Side-chain replacements in a minibinder against a JAB domain-containing protein

The target was a JAB domain-containing protein from a Gemmataceae bacterium, possibly one domain of the full protein: MSLLDDQIIRSSLLQAWAESKPGTFEAHEEGGFILRDTDGALRVERWPRGGQNEIFVPLHPGGKRGDATIVATFHTHPNVGPDFQQEPSLTDIRAVRDDAELSHAEFEGEYVISHEQVYRIETDGRVRTIGETKTVLKID

The starting design was an 82-residue helical minibinder: SAEEELERVQEQLKEAKDAYIERFQGTRNEEEQERLRQAYVREAMAILEAAAGLSERQREQEFNKARASVREDVRELERQLQ

Predicted structure:
Amino acid sequence: MSLLDDQIIRSSLLQAWAESKPGTFEAHEEGGFILRDTDGALRVERWPRGGQNEIFVPLHPGGKRGDATIVATFHTHPNVGPDFQQEPSLTDIRAVRDDAELSHAEFEGEYVISHEQVYRIETDGRVRTIGETKTVLKID
Amino acid sequence: SAEEELERVQEQLKEAKDAYIERFQGTRNEEEQERLRQAYVREAMAILEAAAGLSERQREQEFNKARASVREDVRELERQLQ
Repeated sequence: MSLLDDQIIRSSLLQAWAESKPGTFEAHEEGGFILRDTDGALRVERWPRGGQNEIFVPLHPGGKRGDATIVATFHTHPNVGPDFQQEPSLTDIRAVRDDAELSHAEFEGEYVISHEQVYRIETDGRVRTIGETKTVLKID
Repeated sequence: SAEEELERVQEQLKEAKDAYIERFQGTRNEEEQERLRQAYVREAMAILEAAAGLSERQREQEFNKARASVREDVRELERQLQ
């Protein structure tokens, strides 16, 4: 069962996407941790608002936020136009690959939400296409 | 100079692409094709990480262009098989 099959996770990601103001001149990246609490419940902890192409990732020693395990991260690529890319950037891939605090077995990688596709960056630097954004997030 | 390093990087990326495309054409196995694609991406990243004379923006631009170029070549090969 994918994390993105969970309705709470999908709803949180859709809210982050909307807050990114996609396709507008105010577009900016949003992101967060996907956490599993000790009782197994999934939730999203949002990161501080980033710049247009920048995000700020809080400290996460041991792959945790408090007692919750980080099982994934995500951020949005809401910009359009020739100067912006839908796919994860080199910087995005390196950030996931080189984060020693996200090497634990439960961490699935970082989801990158774009206008057309959802991608996942894995800890070995692989980038997978998960599917079309509207299908993956069940946008009607 | 930075201009000379950019030219060397572009040549290295082209050589890596050409090698990848040749290997891609040598198999119809989807798992092997995916493995080859991931190996190419790793090589492209290594080339760009070693290019100390390029700015971060230049490295990002070259990475994006390299991926786009590979994607176009693979699409053309797939069309030719139909």

All structures were computed, and each change in binding reflects a model's assessment of the predicted interface rather than a measurement.

The binder lay against the target with its second and third helices. From helix 2, R37 and Q38 hydrogen-bonded to the strand backbone at target V127, M45 rested against target L90 and I93, and E49 formed salt bridges with target R94 and R97. From helix 3, E56 and E60 hydrogen-bonded to target T91, F63 covered target S89, L90 and I93, and N64, R67 and R71 met the target loop containing Q85 and E87. Each candidate was made from, and compared with, the best design so far, called the baseline.

1. With E56S and F63L, predicted affinity fell sharply. Both sites lay in helix 3, where E56 had bound target T91 and R94, and F63 had covered the hydrophobic patch at target L90 and I93. The candidate could not be placed reliably on the target. Serine lacks the charge and reach of glutamate, and leucine is smaller than phenylalanine, so either replacement could have been responsible.

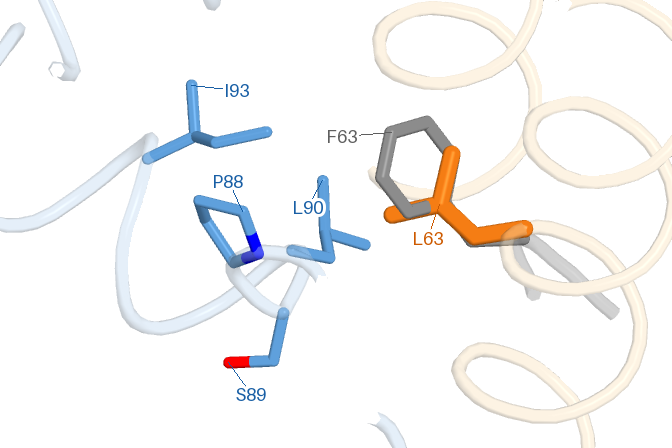
F63L, overlaid on the earlier design's pose near target S89, L90 and I93, with the old side chain gray, the new one orange and target residues blue. Dashes in these pictures mark polar contacts in a single prediction; the discussion ignores those that don't recur across predictions.

2. Q38N, A39D and M45I, all in helix 2, gave a better predicted binder. N38 preserved the contact with target R126 and the backbone hydrogen bond to V127, I45 still lay against target L90 and I93, and D39 made no lasting contact. Binder R37 traded its bond to target V127 for a salt bridge with E87, while binder R67 lost its bond to target Q85. The less flexible N38 and I45 may have held the same contacts more economically, but their effects were not separated. All three replacements entered the baseline.

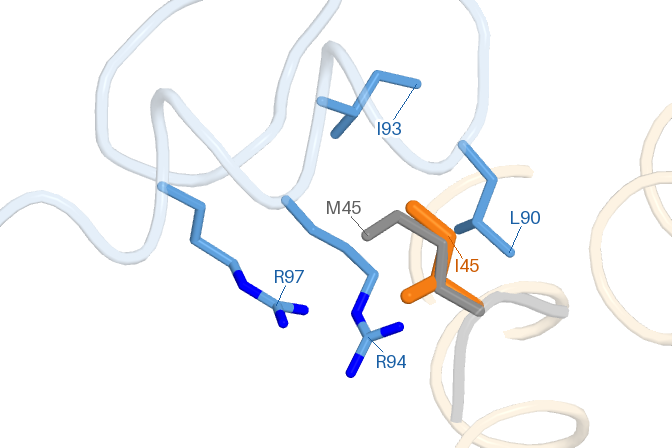
M45I beside target L90, I93, R94 and R97.

3. R59K was predicted to be beneficial. Arginine and lysine at this helix 3 position both only grazed target L90, so the contacts did not explain the gain. K59 was carried forward.

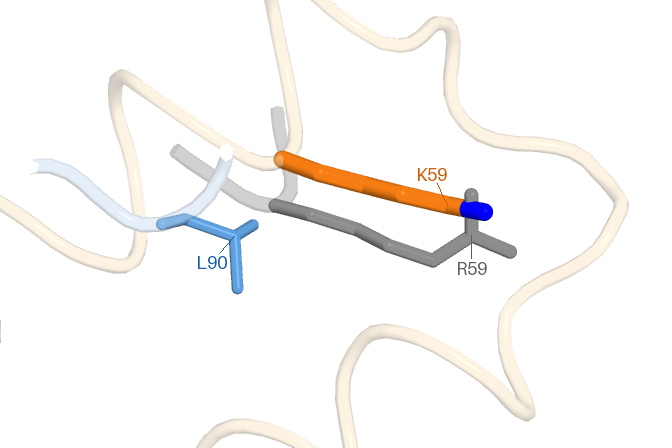
R59K near target L90.

4. Predicted affinity rose with R35E and N64A. In helix 3, A64 touched target Q85 as asparagine had. Position 35, in helix 2, had no persistent contact before or after, but neighboring E34 gained a hydrogen bond to the backbone of target T129. The charge reversal may have suited a strand bearing target R126 and R128, although it was not tested alone. Both replacements were retained.

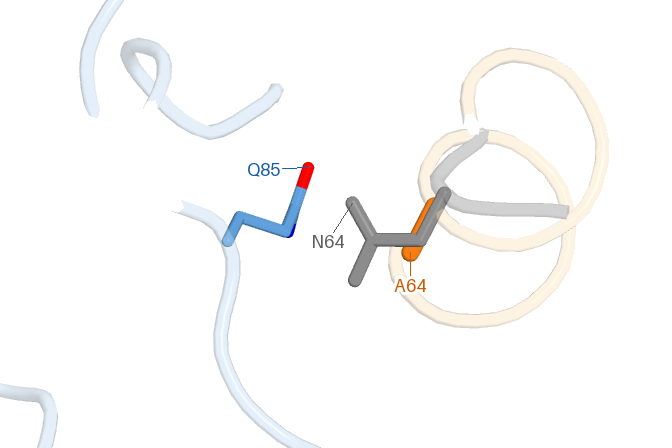
N64A beside target Q85.

5. The candidate carrying Q33R and V41L in helix 2 was a better predicted binder. Position 33 remained free of regular target contact. Whereas V41 had merely brushed target I93, the longer L41 settled against target V127. This added hydrophobic contact was a plausible source of the gain, though a contribution from R33 could not be excluded. The candidate became the baseline.

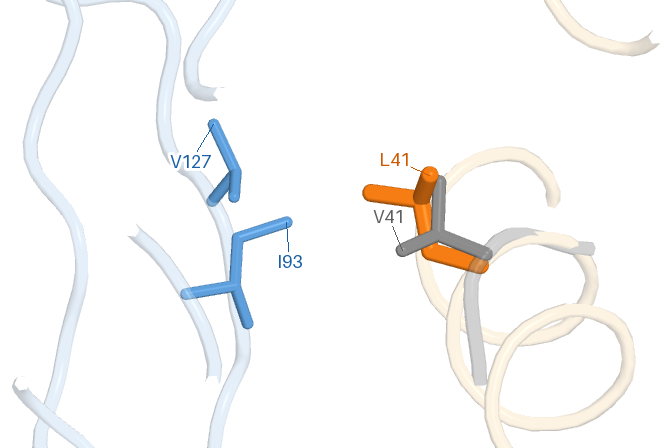
V41L with target I93 and V127.

6. N29E and E32A were predicted to be strongly deleterious. Neither position, one in a loop and the other early in helix 2, engaged the target in either design. Elsewhere, binder E35 and D39 paired with target R128 and R126, and binder R42 bonded to the backbone of target D124. However, binder L41 left target V127, and binder E60 and A64 lost target Q85. The effect was presumably indirect, perhaps through the way helix 2 began, and the baseline stood.

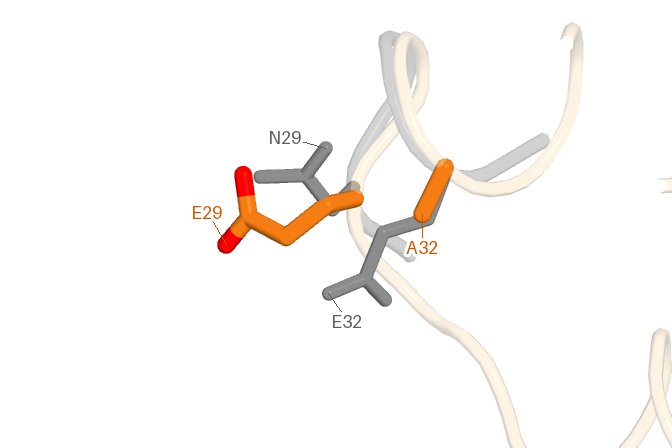
N29E and E32A, with no target residue close enough to be drawn.

7. N38M with E60W made a much poorer predicted binder, for which no dependable bound arrangement emerged. N38 had bonded to the backbone of target V127, and E60 to target Q85, T91 and the backbone at L90 and T91. Methionine lacks the amide of asparagine, and bulky tryptophan cannot accept hydrogen bonds as a carboxylate does. Either loss could have undone the interface.

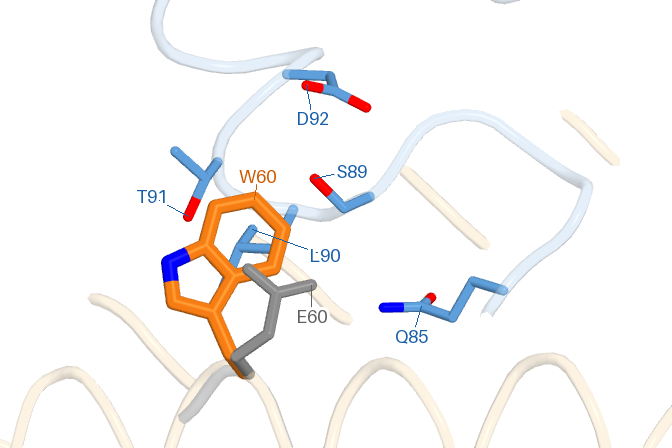
E60W, overlaid on the earlier design's pose, among target Q85, S89, L90, T91 and D92.

8. Predicted affinity fell steeply with L41A, E49D and R71E, and the binder's position became uncertain. Alanine removed the bulk that had reached target V127, and aspartate shortened the side chain that had bridged target R94 and R97. Glutamate at 71 put a negative charge where arginine had paired with target E87. Each was a credible cause, and none was adopted.

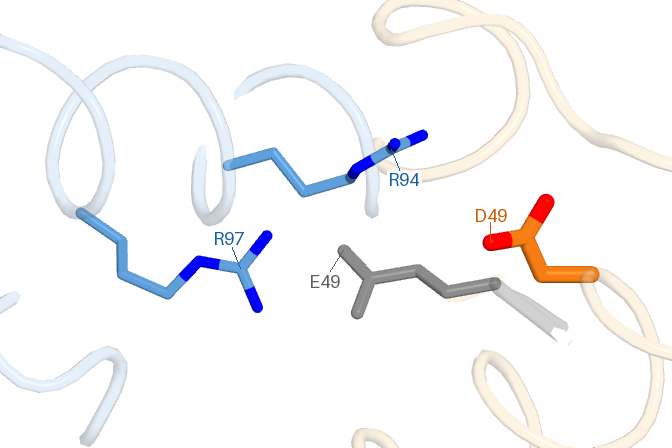
E49D, overlaid on the earlier design's pose, near target R94 and R97.

9. R42L and A68S were predicted to be neutral. In helix 2, L42 met target G125 and R126, where arginine had made no stable contact; position 68 in helix 3 stayed unengaged. Binder E35, R37 and D39 gained salt bridges with target R128, E87 and R126, respectively, but binder E34 and L41 lost their holds on target T129 and V127. Gains and losses apparently balanced, and the baseline was unchanged.

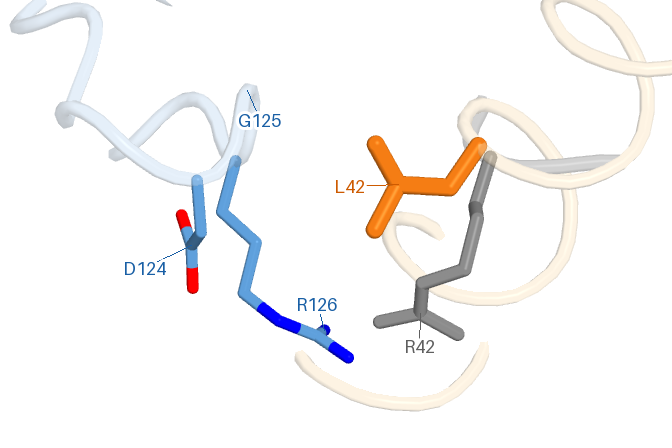
R42L beside target D124, G125 and R126.

10. Combining R42L with S69A and E78R gave a poorer predicted binder. L42 again met target G125 and R126. In helix 3, position 69 stayed clear of the target and R78 just reached target Q117. Acidic helix 2 residues gained salt bridges with target R126 and R128, but binder L41 lost target V127, and binder E60 and A64 lost target Q85. Comparison with candidate 9 cast suspicion on S69A or E78R, without distinguishing them.

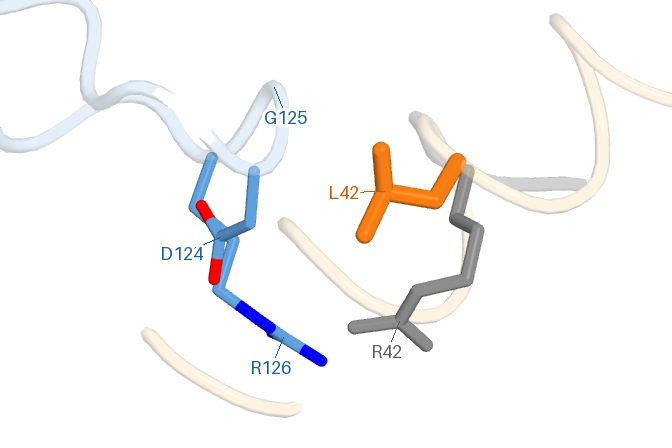
R42L with target D124, G125 and R126.

11. A large fall in predicted affinity followed N38K and R71Q. K38 still lay against target R126, but gave up the backbone bond to V127 and brought a positive charge close to target R128. Q71 offered target E87 a hydrogen bond in place of a salt bridge. Binder E34 and L41 also lost their contacts with target T129 and V127. Repulsion at the strand, weaker attraction at the loop, or both probably accounted for the result.

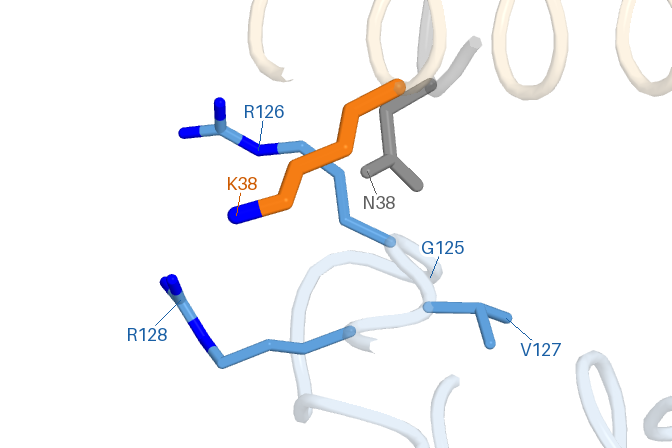
K38 of the N38K replacement beside target G125, R126, V127 and R128.

12. The reversal K59R left predicted affinity essentially unchanged. Either side chain made only glancing contact with target L90. Since the opposite replacement had helped in candidate 3, any preference for lysine seemed weak or dependent on the surrounding sequence. K59 stayed.

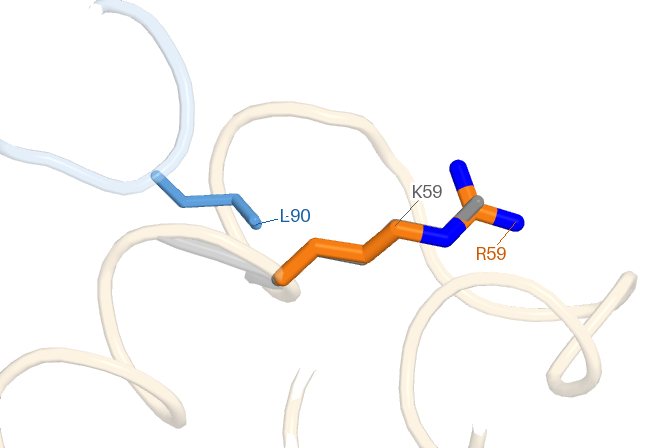
K59R near target L90.

13. A19V and A52P were predicted to be neutral and were not kept. Position 19 in helix 1 and position 52 in the loop after helix 2 had no sustained target contact before or after, which probably explained the tolerance.

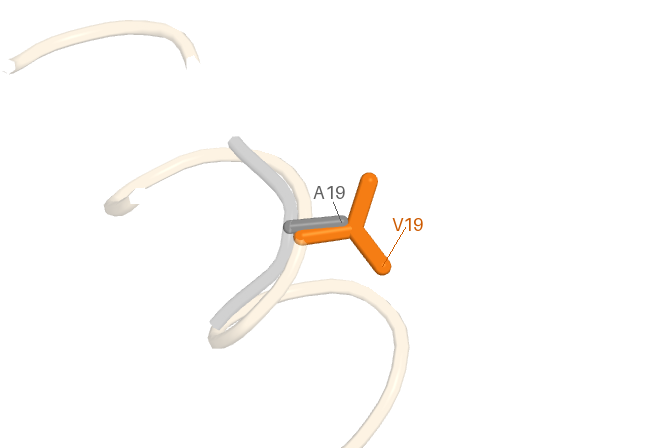
A19V, with no target residue close enough to be drawn.

14. Pairing A19V with R42L produced neither a better nor a poorer predicted binder. V19 stayed off the interface, while L42 met target G125 and R126. The salt bridges of candidate 9 reappeared, and binder L41 again lost target V127. Leucine at 42 thus seemed to exchange contacts without net benefit, and the baseline remained.

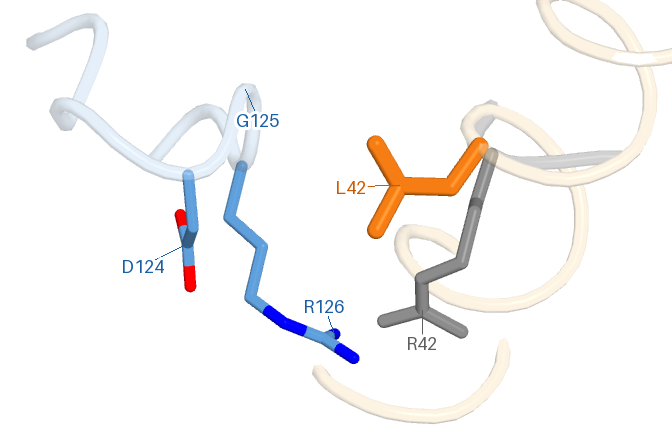
R42L alongside target D124, G125 and R126.

15. Predicted affinity fell with S55P. Neither residue, in the loop leading into helix 3, held any contact with the target. Proline might have constrained the backbone just before binder E56, but the contacts gave no direct explanation.

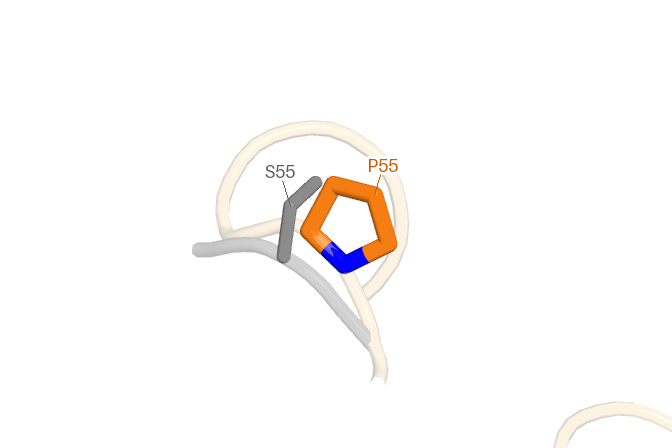
S55P, with no target residue close enough to be drawn.

16. D18A was predicted to be neutral and was not adopted. This helix 1 position had no regular target contact with either side chain, so its charge apparently mattered little.

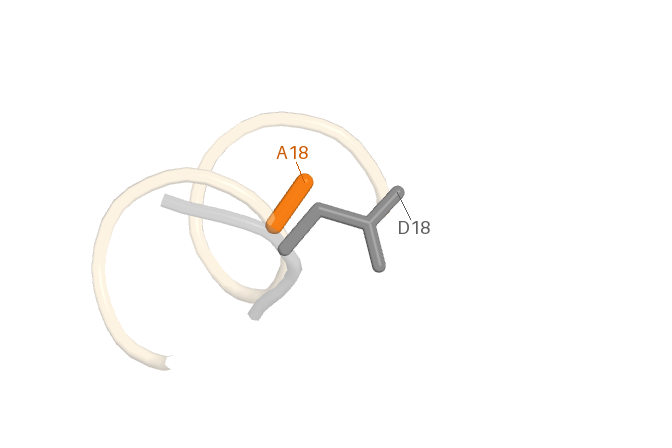
D18A, with no target residue close enough to be drawn.

17. L48E made a far poorer predicted binder. In helix 2, L48 had lightly touched target L90, whereas E48 formed a salt bridge with target R94 and the binder shifted. Binder R37, N38 and I45 gained contacts with target T129, V127 and R94, respectively. However, binder E49 and E56 lost their salt bridges to target R94, and binder E60 lost its bond to target Q85. The new carboxylate appeared to displace established partners of R94 rather than add to them.

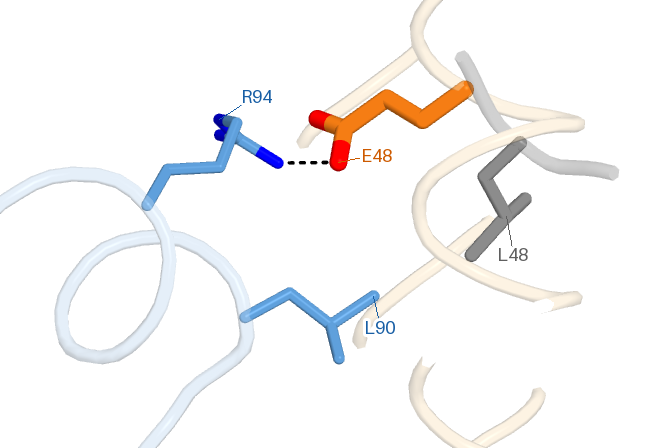
L48E near target L90 and R94.

Candidate 5 was the best design overall and a far better predicted binder than the start. It carried Q33R, R35E, Q38N, A39D, V41L, M45I, R59K and N64A, and its interface, modelled with confidence, included a salt bridge from binder E35 to target R126.

Final sequence: SAEEELERVQEQLKEAKDAYIERFQGTRNEEEREELRNDYLREAIAILEAAAGLSERQKEQEFAKARASVREDVRELERQLQ

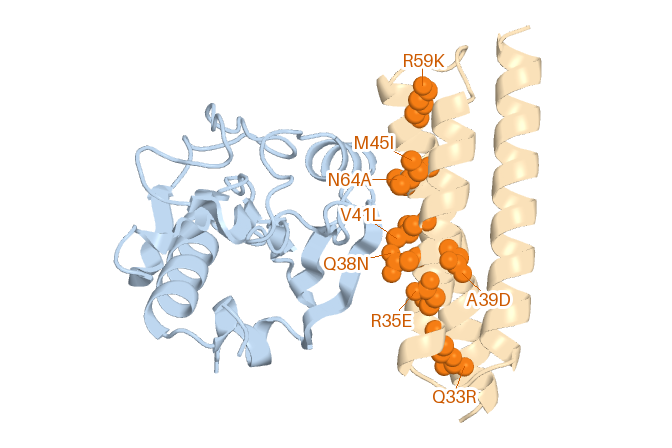
The final complex, with the target pale blue, the binder pale orange and side chains that differ from the start as orange spheres.

The predictions favor a binder with a hydrophobic center: I45 and aromatic F63 against target L90 and I93, and L41 reaching target V127. Around it they favor glutamates at 49 and 56 for the basic patch at target R94 and R97, and E60 for hydrogen bonds at target Q85, L90 and T91. Binder R67 and R71 suit the target loop around E87, while N38 and acidic residues at 34 and 35 suit the strand from target R126 to T129. Most of these preferences rest on grouped replacements and modelled contacts.

The predictions argue against shortening the main contact residues, placing tryptophan at 60 or lysine at 38, and removing the positive charge at 71, though none of these was tested alone. Glutamate at 48 and proline at 55 were each predicted to be deleterious in isolation. Positions without target contacts, such as 29 and 32, also call for care, and new salt bridges offer no assurance of higher predicted affinity when existing contacts are lost.